# Designing a minibinder against Protein SCO1/2

The target was Protein SCO1/2 from Nocardioidaceae, and the sequence used may represent one domain of it.

Target sequence: MARPGGPGRGRAGLAAALLTVLVASGCGGGASADDGFNGKALDNPLPVPDIALSDTSGNDFSLAADTDKRLSLVFFGYSNCPDICQTVMGQLAGAINRLDDADREQVEVIFVTTDPARDTETALRRYLDRFNPDFIGLTGDIDTIIDVGRPLAVYVNDGVELPTGGFDLGGHSTQITAIDSDDQAPVYWSQDTSQSEFADDIHTLLGEEP

The starting binder had 70 residues and three helices: SVEEKIEAIKKYMPKLKKKGNDGLLELVLNTLKLAPYIKSEKQFVKHIDFLYEFLKPNVAKSEADDEDDQ

The predicted pose of the binder on its target:
């Protein structure tokens, strides 16, 4: 639908300008892997917002106020995601199963939907049960979900209504964020982290704090 | 405006290229890489707003830590 050469170039020009920022900034600052740890540490941990969403039982749940484990692993996604969300959730489920009982009791997994219109409390619970019945699911108003994600560097795309009446959700951030008991987010993992990598890193993080 | 926020983002990004910021820089670059998949002007503006609002306080925090880490 967009035509080259007209006033519509504004959006394409702005996207190109943003890509120029990426190239100029990223040439020496690409991702670096840390030996022995598979996630990425944040020297300045991100603050965890105290904003209530709804869990799959209809109770209020804030990532800051209602997380009581040593580590909470948070992933933003949606149940109708065609590929990556199921892969991430499967790897997290596998990681939990690889932990010994002592570590497992100190960790929880939290899934925050980016598509609350379709991921109702019942739909989300049913989805998460395919991976682990103890996984916590959060839904709510889309603007609230966006506000929860922003401090954690999670971009949530609220979608575009299509002419056919559906929504194009577009891209969203896919990292997995660890939240500690001090309501800080000191670590995240890329979407391609394996269950063994998660389990090893979780064990390492639990061993670092008495 | 969107253009002003893009210019601010351009100024913020080099300030993150410092020792100790690898994780933070990667988060920002991963968000920037979403741009080609954003297909509406409304979503593009929201994407730029997100980057701007995330970067501003985190660059300030990074600069304060440089003074402490020296």
């Amino acid at each position: 639908m967009a035509r080259p050469g007209g006033p519509g170039r504004g959006r394409a020009g702005l996207a190109a300008a943003l890509l120029t920022v990426l190239v100029a900034s990223g040439c020496g600052g690409g991702a670096s892997a840390d030996d022995g740890f598979n996630g990425k540490a944040l020297d300045n941990p991100l603050p965890v917002p105290d904003i209530a969403l709804s869990d799959t039982s209809g109770n209020d749940f804030s990532l800051a106020a209602d997380t009581d484990k040593r580590l909470s692993l948070v992933f933003f996604g949606y149940s109708n995601c065609p590929d990556i969300c199921q892969t991430v959730m499967g790897q997290l489920a596998g990681a939990i199963n690889r932990l010994d009982d002592a570590d497992r009791e100190q960790v929880e997994v939290i899934f925050v939907t980016t598509d609350p219109a379709r991921d109702t409390e019942t739909a989300l619970r049913r989805y998460l049960d395919r991976f682990n019945p103890d996984f916590i699911g959060l839904t709510g108003d889309i603007d609230t979900i966006i506000d929860v994600g922003r401090p954690l560097a999670v971009y949530v795309n609220d979608g575009v209504e299509l002419p056919t009446g559906g929504f194009d959700l577009g891209g969203h951030s896919t990292q997995i964020t660890a939240i500690d008991s001090d309501d800080q987010a000191p670590v995240y993992w890329s979407q391609d982290t394996s269950q063994s990598e998660f389990a090893d890193d979780i064990h390492t993080l639990l061993g670092e704090e008495p | 405006s969107v253009e002003e926020k893009i210019e601010a983002i351009k100024k913020y990004m080099p300030k993150l290229k410092k020792k100790g910021n690898d994780g933070l820089l990667e988060l920002v670059l991963n968000t920037l890489k979403l741009a080609p998949y954003i297909k509406s002007e409304k979503q593009f503006v929201k994407h730029i707003d997100f980057l701007y609002e995330f970067l501003k306080p985190n660059v300030a925090k990074s600069e304060a830590d440089d003074e402490d880490d020296q």

The site on the target included a hydrophobic helix bearing L14, L18, V21 and L22, a loop from K40 to L46, a mostly looped region from R150 to Q175, and the strand residue Y188.

All structures were predicted, and every binding outcome was computed from their interfaces rather than measured. Each candidate was made from the best design so far, called the reference, and compared with it. Mutated positions always belong to the binder.

## Candidate 1: L to V at position 25, L to A at 27, F to Y at 50, F to M at 54

Predicted affinity decreased sharply, and the starting design remained the reference. On helix 2, L27 had packed against target L42, A153, Q175 and Y188, whereas alanine reached only Y188. On helix 3, F50 had covered target R150, A153, V154 and Y155, whereas tyrosine lay against R150 and P151. Methionine at 54 kept target L46 but lost A153, and position 25 made no steady contact either way.

The binder also adopted a different pose. Reduced hydrophobic packing was a plausible cause of the loss, although no mutation was tested alone.

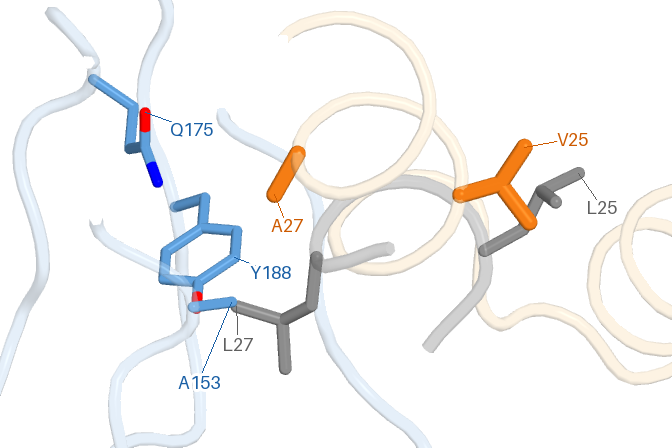
L to A at position 27 and L to V at 25 near target A153, Q175 and Y188, with the old binder laid onto the new pose, old side chains gray, new ones orange and target residues blue. The close-ups each come from a single predicted structure, whose polar contacts are dashed; the description keeps to bonds found in a majority of the models.

## Candidate 2: I to V at position 6, L to Y at 32

This pair was predicted to be damaging and was dropped. I6 on helix 1 had rested on target L14, which the shorter valine only grazed. On helix 2, tyrosine at 32 added target L18 and V21 to leucine's contact with L22. Touching more of the target helix therefore did not guarantee a better design.

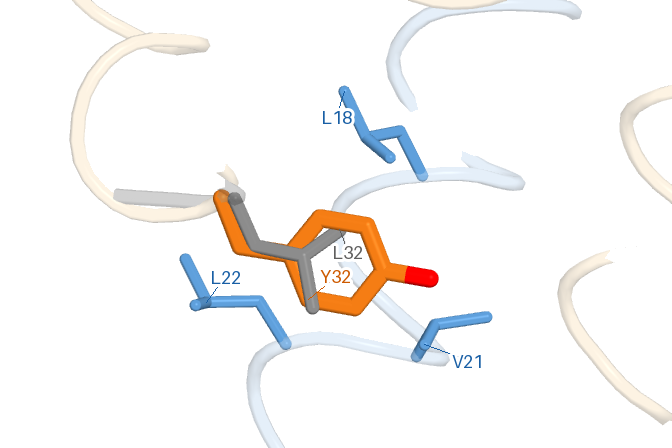
L to Y at position 32, beside target L18, V21 and L22.

## Candidate 3: D to N at position 22, Y to W at 37, F to I at 44, F to R at 50

By the model, this candidate was far less likely to bind, and the reference stood. It could not be placed reliably on the target, so its contacts were unknown. Binder D22 and Y37 had been peripheral, while F44 had packed against target L14 and L18. Shrinking F44, or putting a charge on the largely nonpolar surface under F50, may have disrupted the fit.

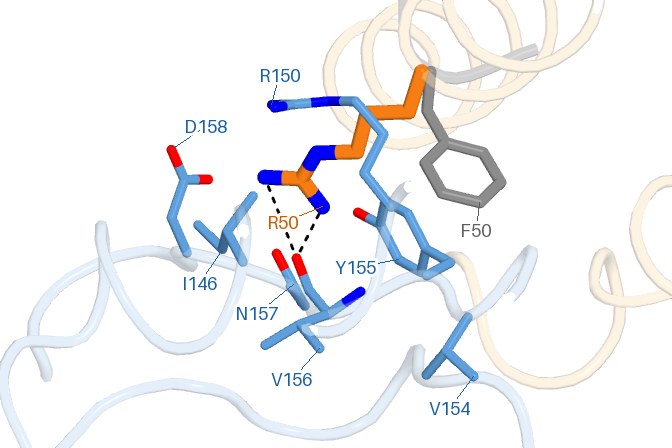
F to R at position 50, with target residues including R150, V154 and Y155.

## Candidate 4: G to N at position 23, S to T at 40

Predicted affinity increased, and this candidate became the reference. G23 on helix 2 had offered only a backbone hydrogen bond to target Y188. Asparagine kept it, packed against target K40 and Y188, and hydrogen-bonded to the backbone of target A41. A side-chain amide suits the exposed peptide groups of a loop. Binder loop position 40 stayed marginal, so asparagine was the likelier contributor, though it was not isolated.

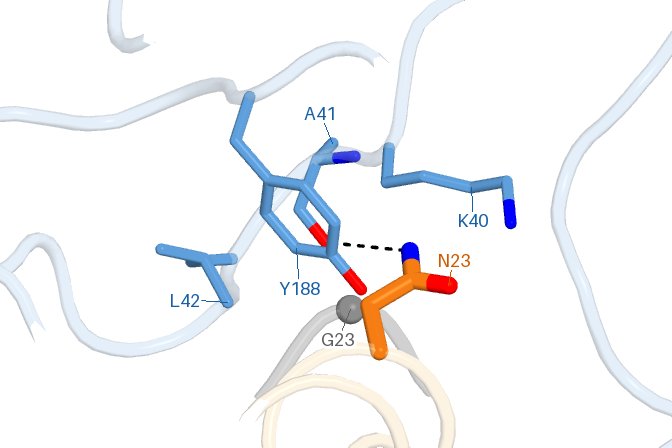
G to N at position 23, among target K40, A41, L42 and Y188.

## Candidate 5: L to V at position 34, K to Y at 39, E to I at 41, H to R at 47

These mutations were predicted to be tolerated, without a gain, and were not kept. On helix 2, valine at 34 retained target G171 and H172 but lost Y155. On helix 3, arginine at 47 lay against target Y155 as histidine had. Neither new residue at 39 or 41 made steady contact. The pose shifted, bringing binder L24 onto target L42 and L46, which may have offset the lost packing.

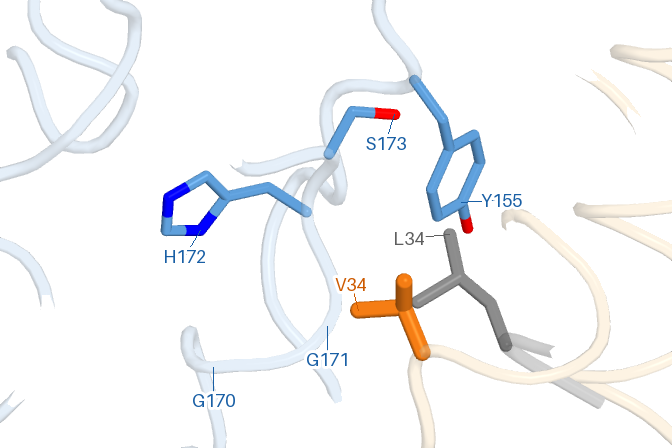
L to V at position 34, near target Y155, G171 and H172.

## Candidate 6: L to K at position 24, F to V at 44

A large predicted loss left the reference unchanged. L24 on helix 2 had brushed target L42 and L46; lysine packed against L46 and hydrogen-bonded to the backbone of N44. Meanwhile, binder D65 lost its hydrogen bond to target N44. Valine at binder position 44 still touched target L14. A charge beside the target's leucines or the removal of an aromatic ring could have been costly, but the contacts did not settle which.

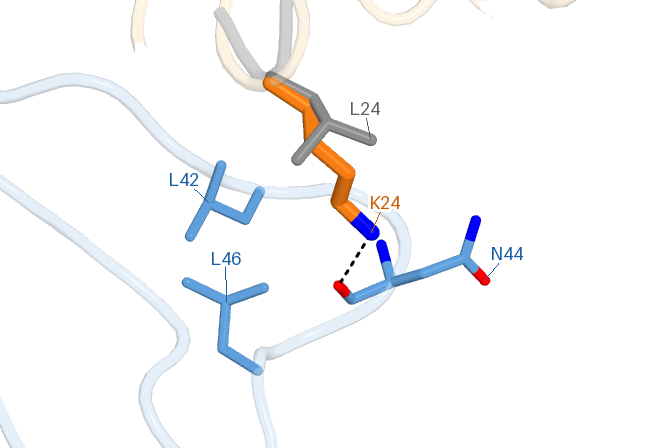
L to K at position 24, beside target L42, N44 and L46.

## Candidate 7: M to L at position 13, N to Q at 21, I to F at 38, S to A at 62

The set was predicted to be advantageous, and all of it passed into the new reference. None of the old side chains had engaged the target firmly. Now L13 on helix 1 packed against target S25, while A62 on helix 3 grazed target N44. In the binder's loops, the longer Q21 formed a hydrogen bond with target D43, and F38 met target Y155, an aromatic partner. The credit could not be assigned to any one mutation.

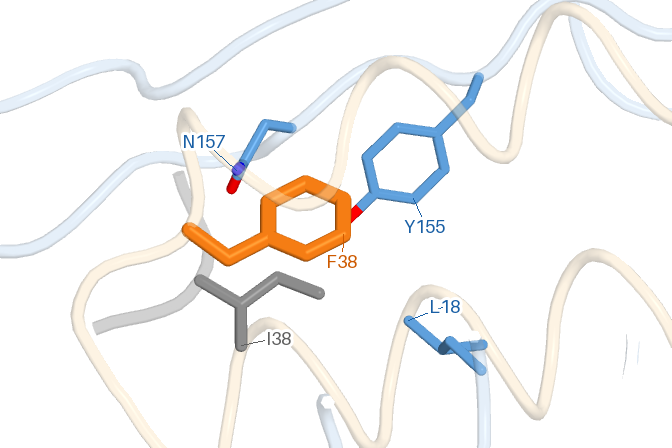
I to F at position 38, with target L18, Y155 and N157.

## Candidate 8: E to K at position 7, D to N at 22

Predicted affinity was essentially unchanged, so the reference stayed. Neither position 7 on helix 1 nor position 22 on helix 2 contacted the target steadily, before or after, which probably explained why their charges mattered little.

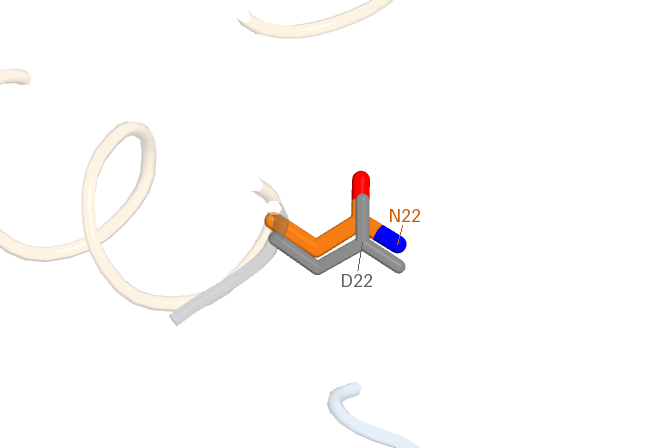
D to N at position 22, with no target residue close enough to be drawn.

## Candidate 9: L to Y at position 24, K to S at 61

The model judged this pair severely damaging, and it was discarded. Tyrosine kept leucine's packing against target L42 and added a hydrogen bond to the backbone of N44. On helix 3, serine gave up the contact that K61 had made with target N44, and the bond from binder Q21 to target D43 also vanished. Like lysine, tyrosine at 24 may have disturbed the fit along this loop despite its new hydrogen bond.

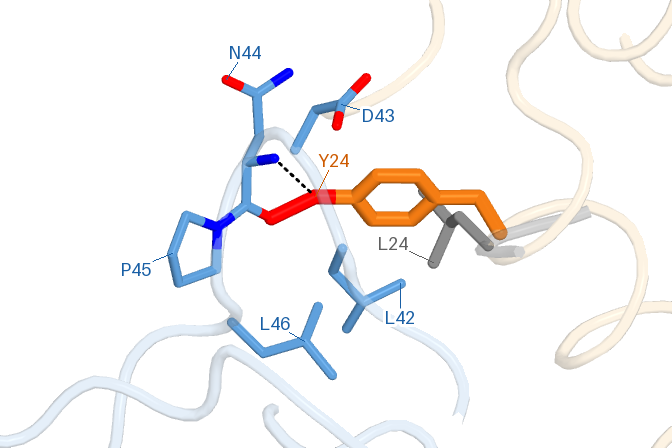
L to Y at position 24, along target L42 through L46.

## Candidate 10: I to Y at position 6, K to V at 10, L to Y at 29, H to L at 47

The candidate was about as likely to bind as the reference, by the model, and was not adopted. Tyrosine at 6 extended its packing from target A17 to P7 and V21, while valine at 10 lost most of lysine's contact with V21 and A24. Tyrosine at the formerly marginal position 29 hydrogen-bonded to the backbone of target S25. Leucine at 47 kept target Y155 and added L18. Gains and losses along the target helix may have cancelled.

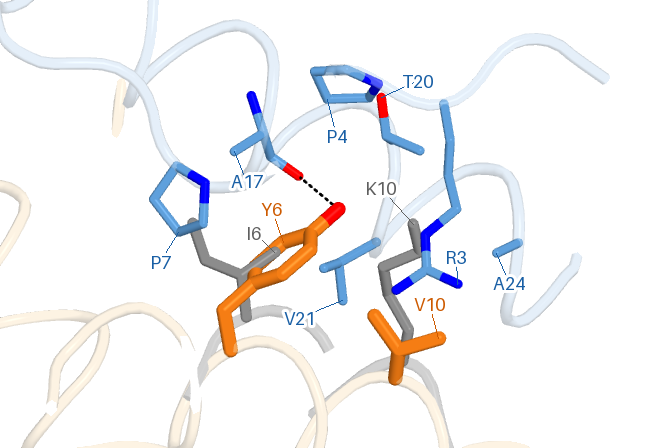
I to Y at position 6 and K to V at 10, near target P7, A17, V21 and A24.

## Candidate 11: L to Y at position 34, F to M at 50

Predicted affinity decreased steeply, and neither mutation was kept. Tyrosine at 34 left target Y155, G171 and H172 for G170 and a hydrogen bond to T174. Methionine at 50 retained only target Y155 from the patch that phenylalanine had covered. A flexible hydrophobic chain seemed a poor substitute for the broad ring, although position 34 may have shared the blame.

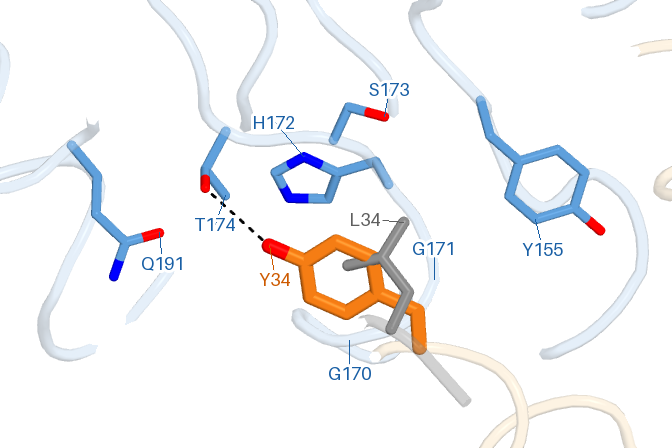
L to Y at position 34, with target Y155 and G170 through T174.

## Candidate 12: K to Y at position 17, L to W at 32, I to Y at 48, F to Q at 50

The result was a large predicted loss, so the reference held. Glutamine at 50 kept target Y155 and hydrogen-bonded to the backbone of V156, but lost R150, A153 and V154. Tryptophan at 32 kept target L18 and lost L22, while binder positions 17 and 48 made little or no contact. The pose shifted too. A polar bond apparently could not make up for the missing packing.

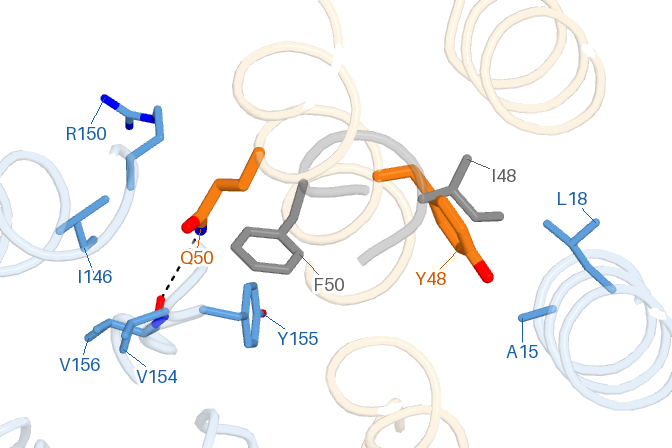
F to Q at position 50 and I to Y at 48, near target A15, L18, R150, Y155 and V156.

## Candidate 13: E to D at position 3, L to K at 24, A to I at 35, F to W at 54

This candidate was less likely to bind, by the model, and was set aside. Lysine at 24 traded target L42 for N44 and L46, and binder Q21 lost its bond to target D43. Tryptophan at 54 kept phenylalanine's target partners, L46, P151 and A153. Isoleucine at 35 packed against target L18, which alanine had only brushed, and position 3 stayed peripheral. Lysine was a reasonable suspect, given candidate 6.

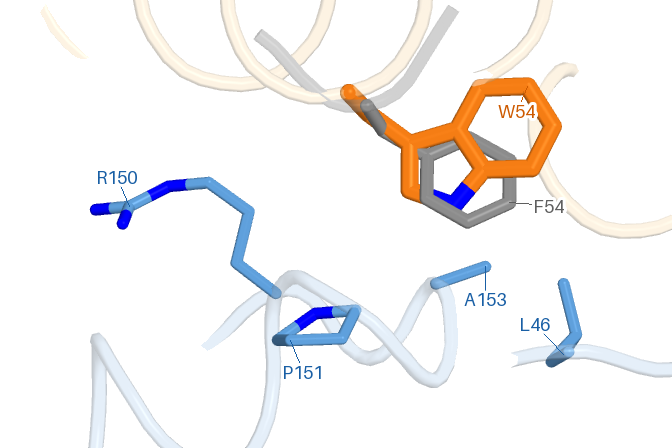
F to W at position 54, among target L46, R150, P151 and A153.

## Candidate 14: K to E at position 17, F to A at 38

The pair was predicted to be neutral and was not carried forward. Position 17 on helix 1 had no steady contact with either charge. Alanine at 38 lost target Y155, while binder T31 gained it. The ring introduced in candidate 7 thus appeared dispensable, perhaps because other residues covered that tyrosine.

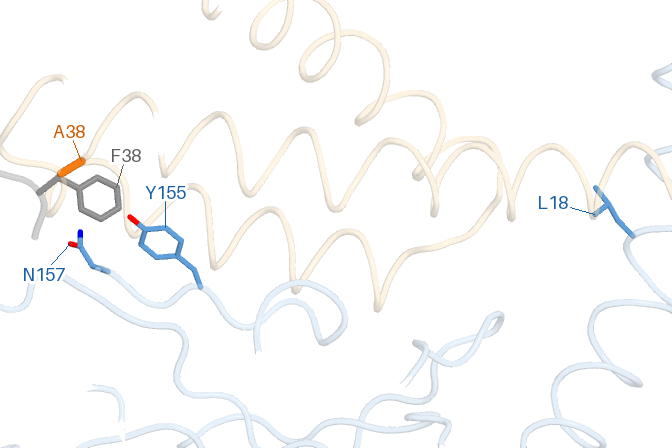
F to A at position 38, with target L18, Y155 and N157.

## Candidate 15: L to M at position 13, D to S at 69

Predicted affinity held level, and the reference was retained. The restored methionine kept leucine's contact with target S25 and added V21, while position 69 in the binder's tail stayed off the interface. Together with candidate 14, this suggested that neither L13 nor F38 alone explained the predicted gain in candidate 7, leaving Q21 a plausible but unproven source.

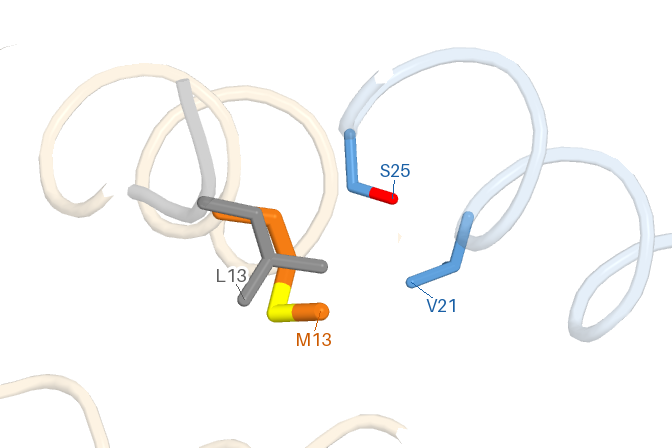
L to M at position 13, beside target V21 and S25.

## Candidate 16: K to F at position 17, N to L at 23, L to Y at 32, K to G at 39

These mutations were predicted to be highly damaging and were dropped. Leucine at 23 kept the backbone bond to target Y188 but, lacking a side-chain amide, lost the bond to A41. Tyrosine at 32 lost target L22, and glycine at 39 gave up only faint contacts. The bond from binder Q21 to target D43 also disappeared. New packing of F17 against target A24 and S25 evidently did not compensate.

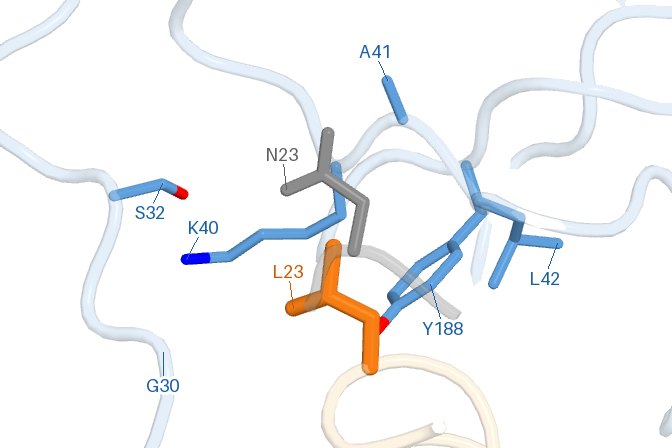
N to L at position 23, near target K40, A41, L42 and Y188.

## The final design

Candidate 7 was the best overall, with a confidently modelled interface and a large predicted gain over the start. It carried G to N at position 23 and S to T at 40 from candidate 4, plus M to L at 13, N to Q at 21, I to F at 38 and S to A at 62.

Final sequence: SVEEKIEAIKKYLPKLKKKGQDNLLELVLNTLKLAPYFKTEKQFVKHIDFLYEFLKPNVAKAEADDEDDQ

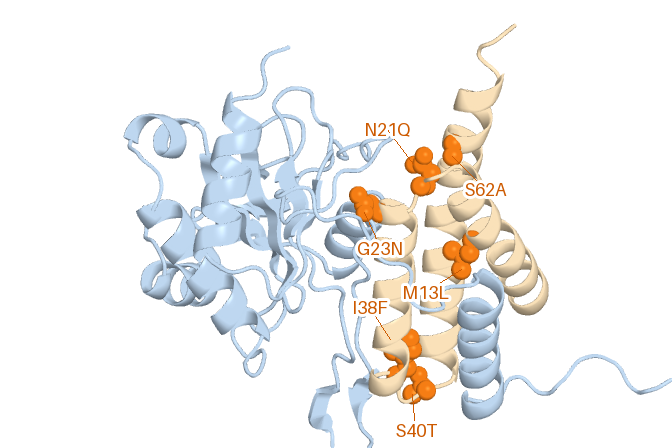
The final complex, with the target pale blue, the binder pale orange and the side chains that differ from the start as orange spheres.

## What this target wants from a binder

Because mutations always came in groups, the preferences at single positions are inferences. The predictions favored a hydrophobic face on binder helices 2 and 3. Phenylalanine at 50 covered target R150, A153, V154 and Y155, supported by binder L27 and F54 around target A153 and by binder L34 against target Y155, G171 and H172. Binder L32 and F44 met the leucines of the target helix.

Along the target loop from K40 to L46, the predictions favored leucine at binder position 24 and amides at 23 and 21, hydrogen-bonded to target A41 and D43 respectively. Binder E26, E41, K46 and E53 added salt bridges to target K40, R9, D158 and R150, though their individual value was not established. Binder positions 7, 13, 22, 38, 47 and 69 were among those that tolerated change.

The predictions argued against replacing F50, since tyrosine, arginine, methionine and glutamine each accompanied a large loss. They also disfavored candidates with lysine or tyrosine at 24, a bulky aromatic at 32, leucine at 23, tyrosine at 34, or smaller side chains at 27 and 44. New hydrogen bonds were favored where they supplemented the hydrophobic packing, and disfavored where they displaced it.